# Designing a minibinder for a senescence domain-containing protein

The target is a senescence domain-containing protein from Candidatus Rokubacteria bacterium.

Target sequence: MHEQKHIVETVKTGIIESIRGTGEVVDAAIDTVSGTLVHTLKSTGAVGAALTGTVSDVLRGAILGTAHVGADIRGAAKGGVIGVIRTTQEIGVEATESISAGARAVVKSAAEVGGDLGSAARSAVEGSIVGAKELGLRAEEAASAAASGAIKGAGEVSATAGDEVRRAVTGVIAGVKVAVKEPFKKAEERKAR

Starting binder: DSDFSLSKGEDVVLIIFEREDGSYFISAMIFKNGSVKRRASNSADDEEDLEEAIEEVLELLEE

A model of the two together, with the target as the first chain:
């Protein structure tokens, strides 16, 4: 709990300094997010919910810091998700849940700062595809994780935001065709067994 | 839509990709307390197989 609040402030400060030093938002996000996640996860040994909670806090710090300096949060969303993927490969964990958690955090943090949720979500999906291709992972799995997380995060903000993000992530993103199916009638018919 | 898949604290999101060759990748995730609790994926060779592939994914998510 206390470590999570501390890590958000650490990332916020770090990405602000990096953006001010270079002006390169995507690269600043990649470096700050991956560096912070690798260090923290190796130091704490966090797994499961603690791991995804750490990912969420780091991505929140990245979005808040980028917004603080008036820089483009789309770059932070894209670079942040690339950084998450890089981290999962460096520490040897499966990427899907971390990608989903990161994209969820990106969208929720974009809402905190009054940013465009659709463009933040598309940028998170773009980052998942780019990162997956660079690291030899399946782009469709990474993209589905990012899209699902972004939609979940948007729905937590409001139903209207959920619809907006669902539409925003549908289509071609970074050379991959993304479609979102509405499973409402199927999900309503599912029963506990 | 918040009421379609809920048991307490759970959401389902379903994503379908159309690949360049006309086949599909289907991914579904159940979230609980903001975290992925279960996930499943499947593929379909074409649109005719898509509905069955979706049903199989949803069955895999059930306990």
């Amino acid at each position: 709990m206390h470590e999570q609040k501390h890590i958000v402030e650490t990332v916020k400060t770090g990405i602000i300094e990096s953006i001010r030093g270079t002006g390169e938002v995507v690269d600043a996000a990649i470096d700050t997010v991956s560096g912070t996640l690798v260090h923290t996860l190796k130091s704490t040994g966090a797994v499961g919910a603690a791991l995804t909670g750490t990912v969420s806090d780091v991505l929140r710090g990245a979005i808040l810091g980028t917004a603080h300096v008036g820089a483009d949060i789309r770059g932070a969303a894209k670079g942040g998700v690339i950084g998450v993927i890089r981290t999962t490969q460096e520490i040897g964990v499966e990427a899907t849940e971390s990608i989903s958690a990161g994209a969820r955090a990106v969208v929720k943090s974009a809402a905190e700062v009054g940013g465009d949720l659709g463009s933040a979500a598309r940028s998170a999906v773009e980052g998942s595809i780019v990162g997956a291709k660079e690291l030899g992972l399946r782009a469709e799995e990474a993209a589905s994780a990012a899209a699902s997380g972004a939609i979940k995060g948007a729905g937590e903000v409001s139903a209207t935001a959920g619809d907006e993000v669902r539409r925003a992530v549908t289509g071609v993103i970074a050379g991959v065709k993304v479609a979102v199916k509405e499973p409402f009638k199927k999900a309503e018919e599912r029963k506990a067994r | 839509d918040s009421d379609f898949s809920l048991s307490k604290g759970e959401d389902v999101v379903l994503i379908i990709f159309e690949r360049e060759d006309g086949s599909y990748f289907i991914s579904a995730m159940i979230f609980k307390n903001g975290s992925v609790k279960r996930r499943a994926s499947n593929s379909a060779d074409d649109e005719e197989d898509l509905e069955e592939a979706i049903e199989e994914v949803l069955e895999l998510l059930e306990e």

The structures here are computed rather than measured, so every effect on binding is a prediction too.

## The sheet against the target's helices

Trial 1, V13I/M29T, gives a better predicted binder and becomes the baseline. The starting design cannot be placed reliably on the target, but now I13, on the binder's first strand, rests against target S148, I151 and K152. T29, on the second strand, only grazes S148. Isoleucine's extra carbon may improve the fit, or shortening residue 29 may relieve crowding.

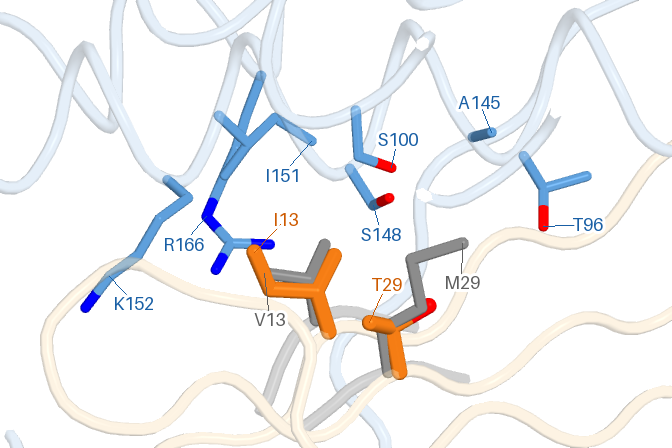
V13I/M29T near target S148, I151 and K152, with old side chains gray, new ones orange and target residues blue. These views use one predicted model apiece and draw its polar contacts as dashes; the text counts only contacts that most of the models share.

Trial 2, I13F/F31R, is predicted to weaken binding greatly. Binder F31 normally lies against target S100, S148 and K152, sharing the latter two with I13, and the variant has no dependable pose. A ring may be too bulky at 13, and arginine may be repelled by K152.

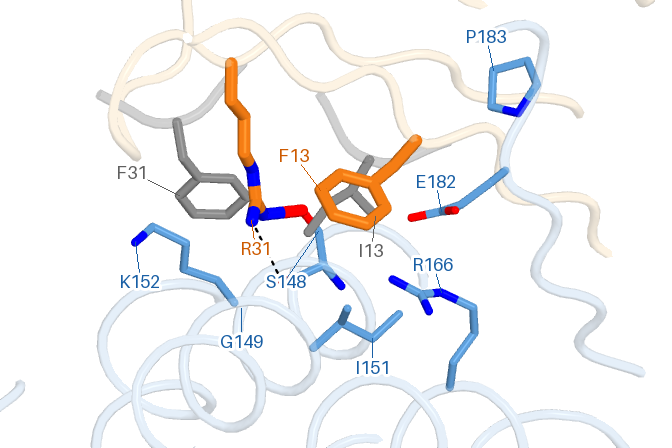
I13F/F31R beside target S148, I151, K152 and R166.

In trial 3, R39P is expected to hurt. From the third strand, binder R39 hydrogen-bonds to target T96, S100 and S148 and touches A145. Proline cannot make those bonds and tends to disrupt strands, either of which could explain why the binder's placement becomes uncertain.

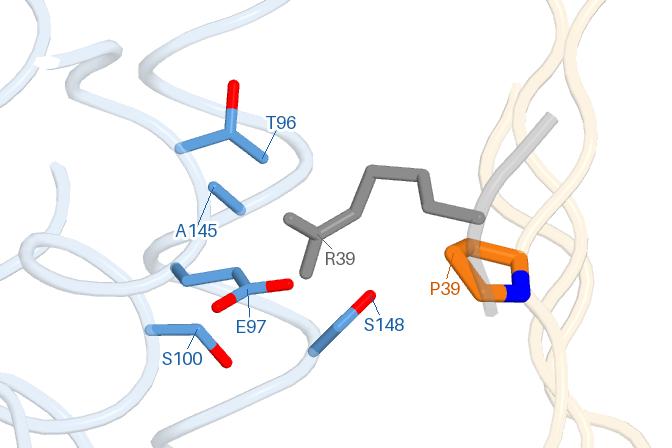
R39P with target T96, S100, A145 and S148.

## The paired strand and its surroundings

Trial 4, I13E/I16R, is strongly disfavored by the calculation, and no clear pose emerges. In the baseline, binder I16 pairs its backbone with target A179 and leans on K181. Arginine would bring like charge toward that lysine, while glutamate at 13 would put a charge against the target's nonpolar I151.

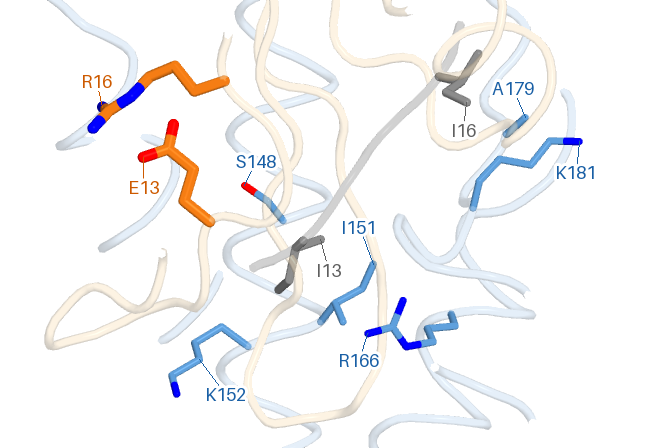
I13E/I16R laid onto the baseline pose, near target I151, K152, A179 and K181.

Trial 5 makes D1F/V36T, a much poorer predicted binder with no reliable placement. Binder D1 sits in a loop without a steady partner, and V36, on the third strand, touches target E97. These sparse contacts do not explain so large an effect.

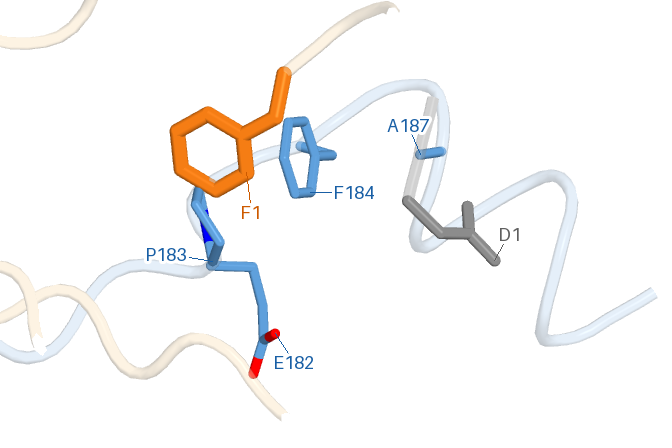
D1F laid onto the baseline pose, near target P183 and F184.

Trial 6, F17I, is predicted to strengthen binding greatly and is carried forward. The phenylalanine, on the first strand, contacts target E140, A143, V176, K177 and V178; isoleucine keeps E140, V176 and V178. Elsewhere, binder F31 gains target G149, while binder R19 stops resting against E140 and binder S27 loses its hydrogen bond to target S144. The gain probably reflects fit: a compact, strand-favoring side chain may settle more easily between the target's helix and strand.

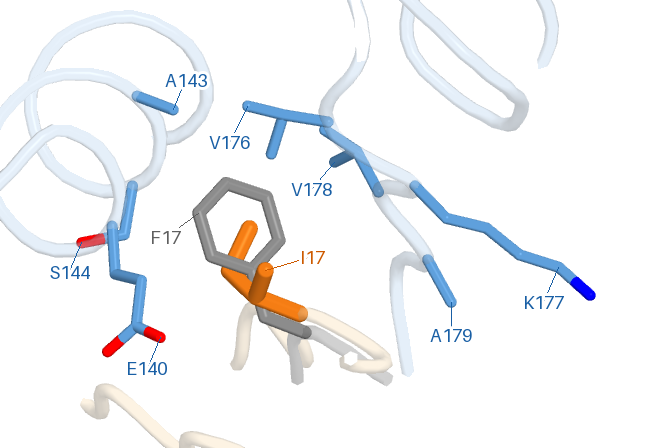
F17I among target E140, A143, V176 and V178.

Trial 7, I13A/I17T, is computed to be very unfavorable. Alanine reaches target S148 but no longer I151 or K152. Threonine keeps the partners of binder I17, though it brings a hydroxyl near the target's valines. Binder I15, F31 and G34 also lose contacts with target S148, G149 and R104, respectively. Poorer nonpolar burial at either mutated site could be responsible.

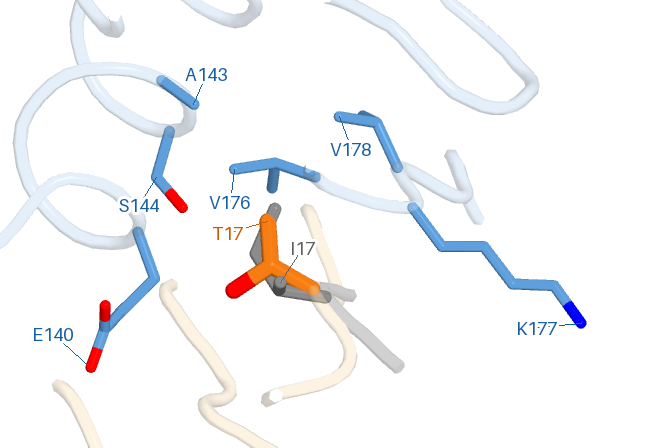
I17T with target E140, V176 and V178.

In trial 8, D11E/L14M is expected to help, and both first-strand mutations join the baseline. The longer glutamate keeps the salt bridge to target K152 and adds one to R166. Methionine preserves the backbone hydrogen bond and packing with target K181 and extends to P183. Either gain may outweigh the contacts that binder I15, F31 and R39 lose with target V180, G149 and S148, respectively.

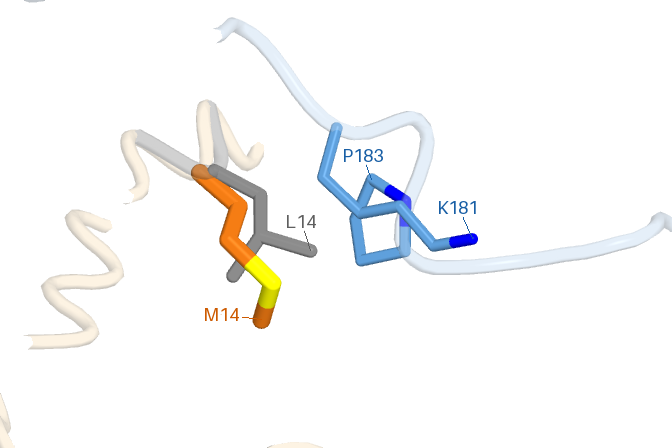
L14M beside target K181 and P183.

## Packing around target S148 and K181

Trial 9, F31L/I54K, yields a far poorer predicted binder whose position is unresolved. Leucine may cover target S100, S148 and K152 less well than the ring does. I54, on the binder's helix, contacts target K181, so a lysine there would set positive charges side by side.

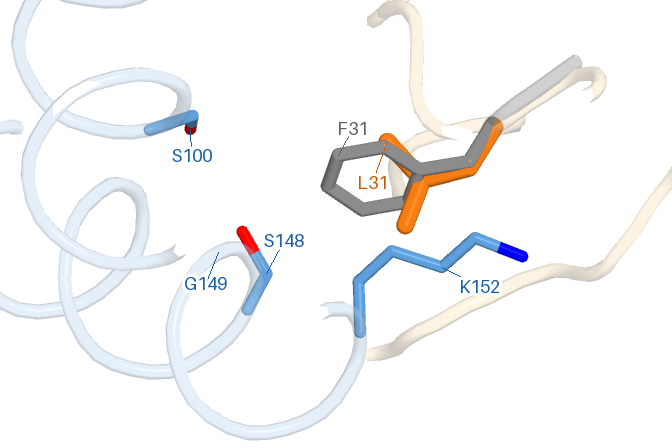
F31L laid onto the baseline pose, near target S100, S148 and K152.

Trial 10 tries I15H/I17F, which the calculation strongly disfavors. Binder I15 lies along target S144, A147 and S148, where a polar ring may fit badly, and the variant lacks a convincing pose. Residue 17 also reverts to the less favored phenylalanine, so histidine cannot take all the blame.

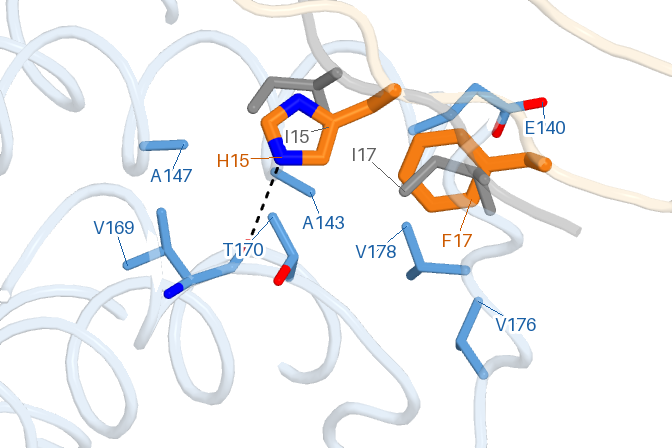
I15H/I17F with target E140, A147, V176 and V178.

In trial 11, F31Y/V36I leaves predicted binding about the same, and the baseline stands. Tyrosine stays against target K152 and trades packing with S100 and S148 for a hydrogen bond to S148, while isoleucine only brushes target E97. Binder M14 shifts from target P183 to F184 and binder I15 regains target V180, but binder E11 loses its bridge to R166 and binder I16 its packing with K181. These changes may roughly cancel.

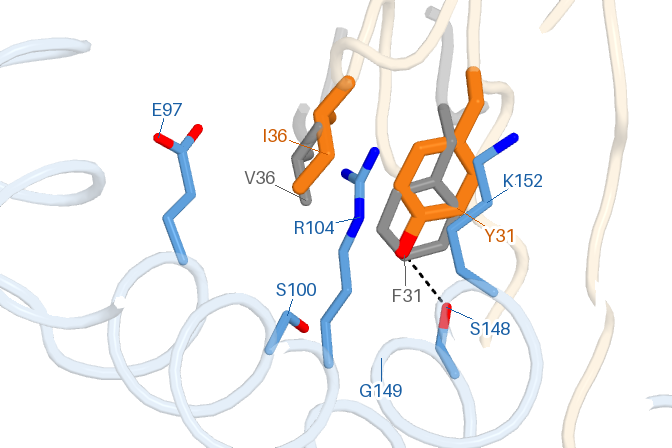
F31Y/V36I near target E97, S100, S148 and K152.

## Along the first and second strands

Trial 12, R19N, is predicted to weaken binding sharply. Binder R19 forms a salt bridge with target E140, despite the target's like-charged R138 nearby. The shorter, neutral asparagine finds no steady partner and the binder adopts a different pose, suggesting that the bridge helps set its orientation.

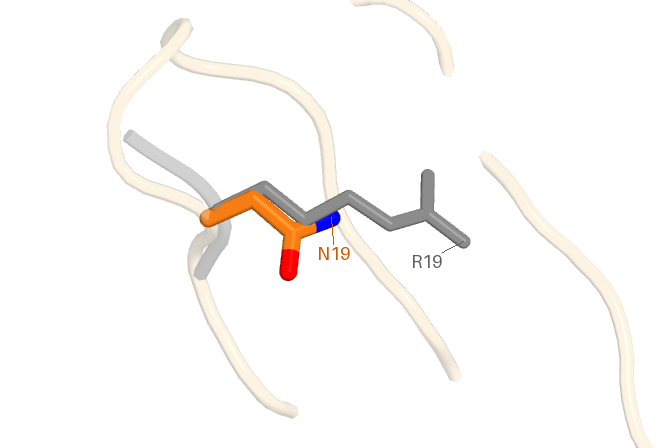
R19N with the baseline binder laid onto the new pose, and no target residue close enough to draw.

Trial 13, E11P/I16V, is expected to hurt badly, and the pose becomes doubtful. Proline removes the charge that pairs with target K152 and R166 and may distort the strand. Valine could still pair its backbone with target A179, but offers K181 less surface.

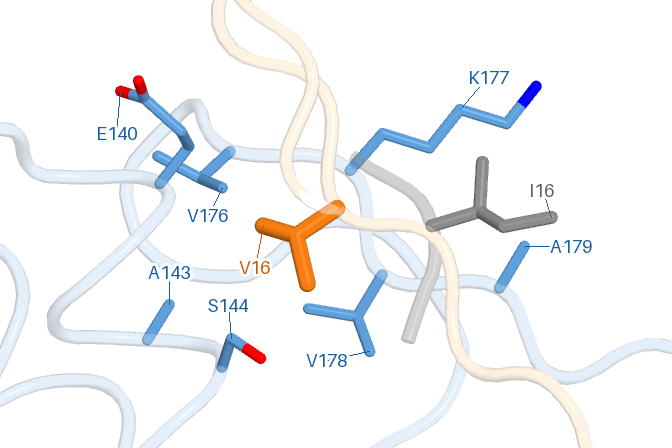
I16V near target K177, V178 and A179.

For trial 14, I16W/F25Y is computed to be highly unfavorable, with no trustworthy placement. Tryptophan may crowd the strand pairing at target A179. F25, on the binder's second strand, lies against target E140 and E141, where an added hydroxyl might also be awkward.

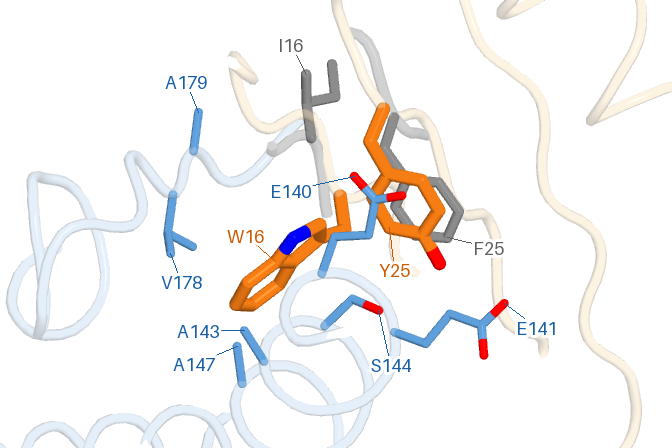
I16W/F25Y laid onto the baseline pose, near target E140, E141 and A179.

Trial 15, I13M/T29L, produces a much poorer predicted binder without a settled pose. Flexible methionine may not reproduce isoleucine's fit against target S148, I151 and K152. Leucine adds bulk where threonine just skims S148, recalling the starting design's large residue at 29, but the effects cannot be separated.

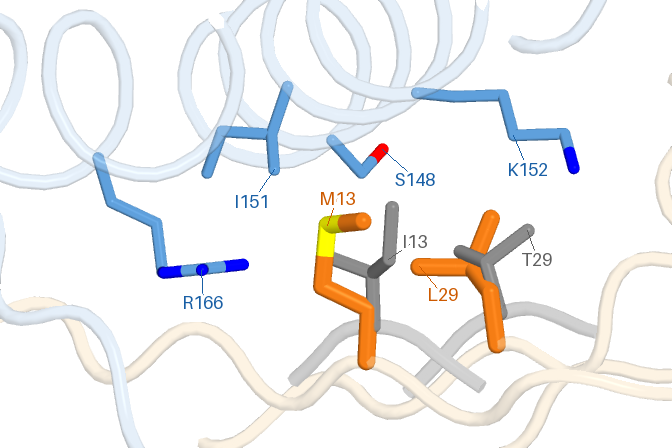
I13M/T29L beside target S148, I151 and K152.

## What the target wants

The best design comes from trial 8, carries D11E/V13I/L14M/F17I/M29T, and is a far better predicted binder than the start, with a confidently modeled interface.

Final binder: DSDFSLSKGEEVIMIIIEREDGSYFISATIFKNGSVKRRASNSADDEEDLEEAIEEVLELLEE

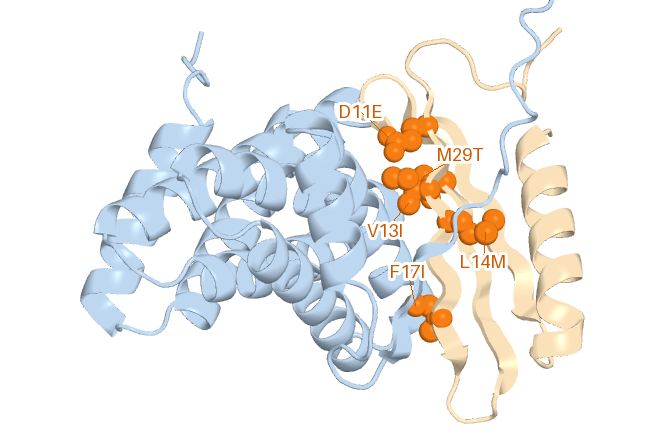
The whole final complex, with the target pale blue, the binder pale orange and side chains that differ from the start as orange spheres.

The predictions favor a binder strand whose residues 14, 16 and 18 pair through their backbones with target K181, A179 and K177. Branched, nonpolar isoleucines at binder positions 13, 15 and 17 meet the neighboring target helix and, at 17, the strand's valines. Only at 17 is that preference isolated, with isoleucine well ahead of phenylalanine. Nonpolar binder F4, L6, V12, M14 and L58 cover target P183 and F184, while binder position 31 appears to suit an aromatic ring and 29 a small side chain.

Around this core, the calculation favors long charged binder residues: E11 toward target K152 and R166, R19 toward E140, and R39 toward T96 and S100. Single mutations argue against giving up either arginine. Less directly, paired mutations argue against proline in the first strand, replacing I13, extra bulk at 16 or 29, and positive charge facing target K152 or K181.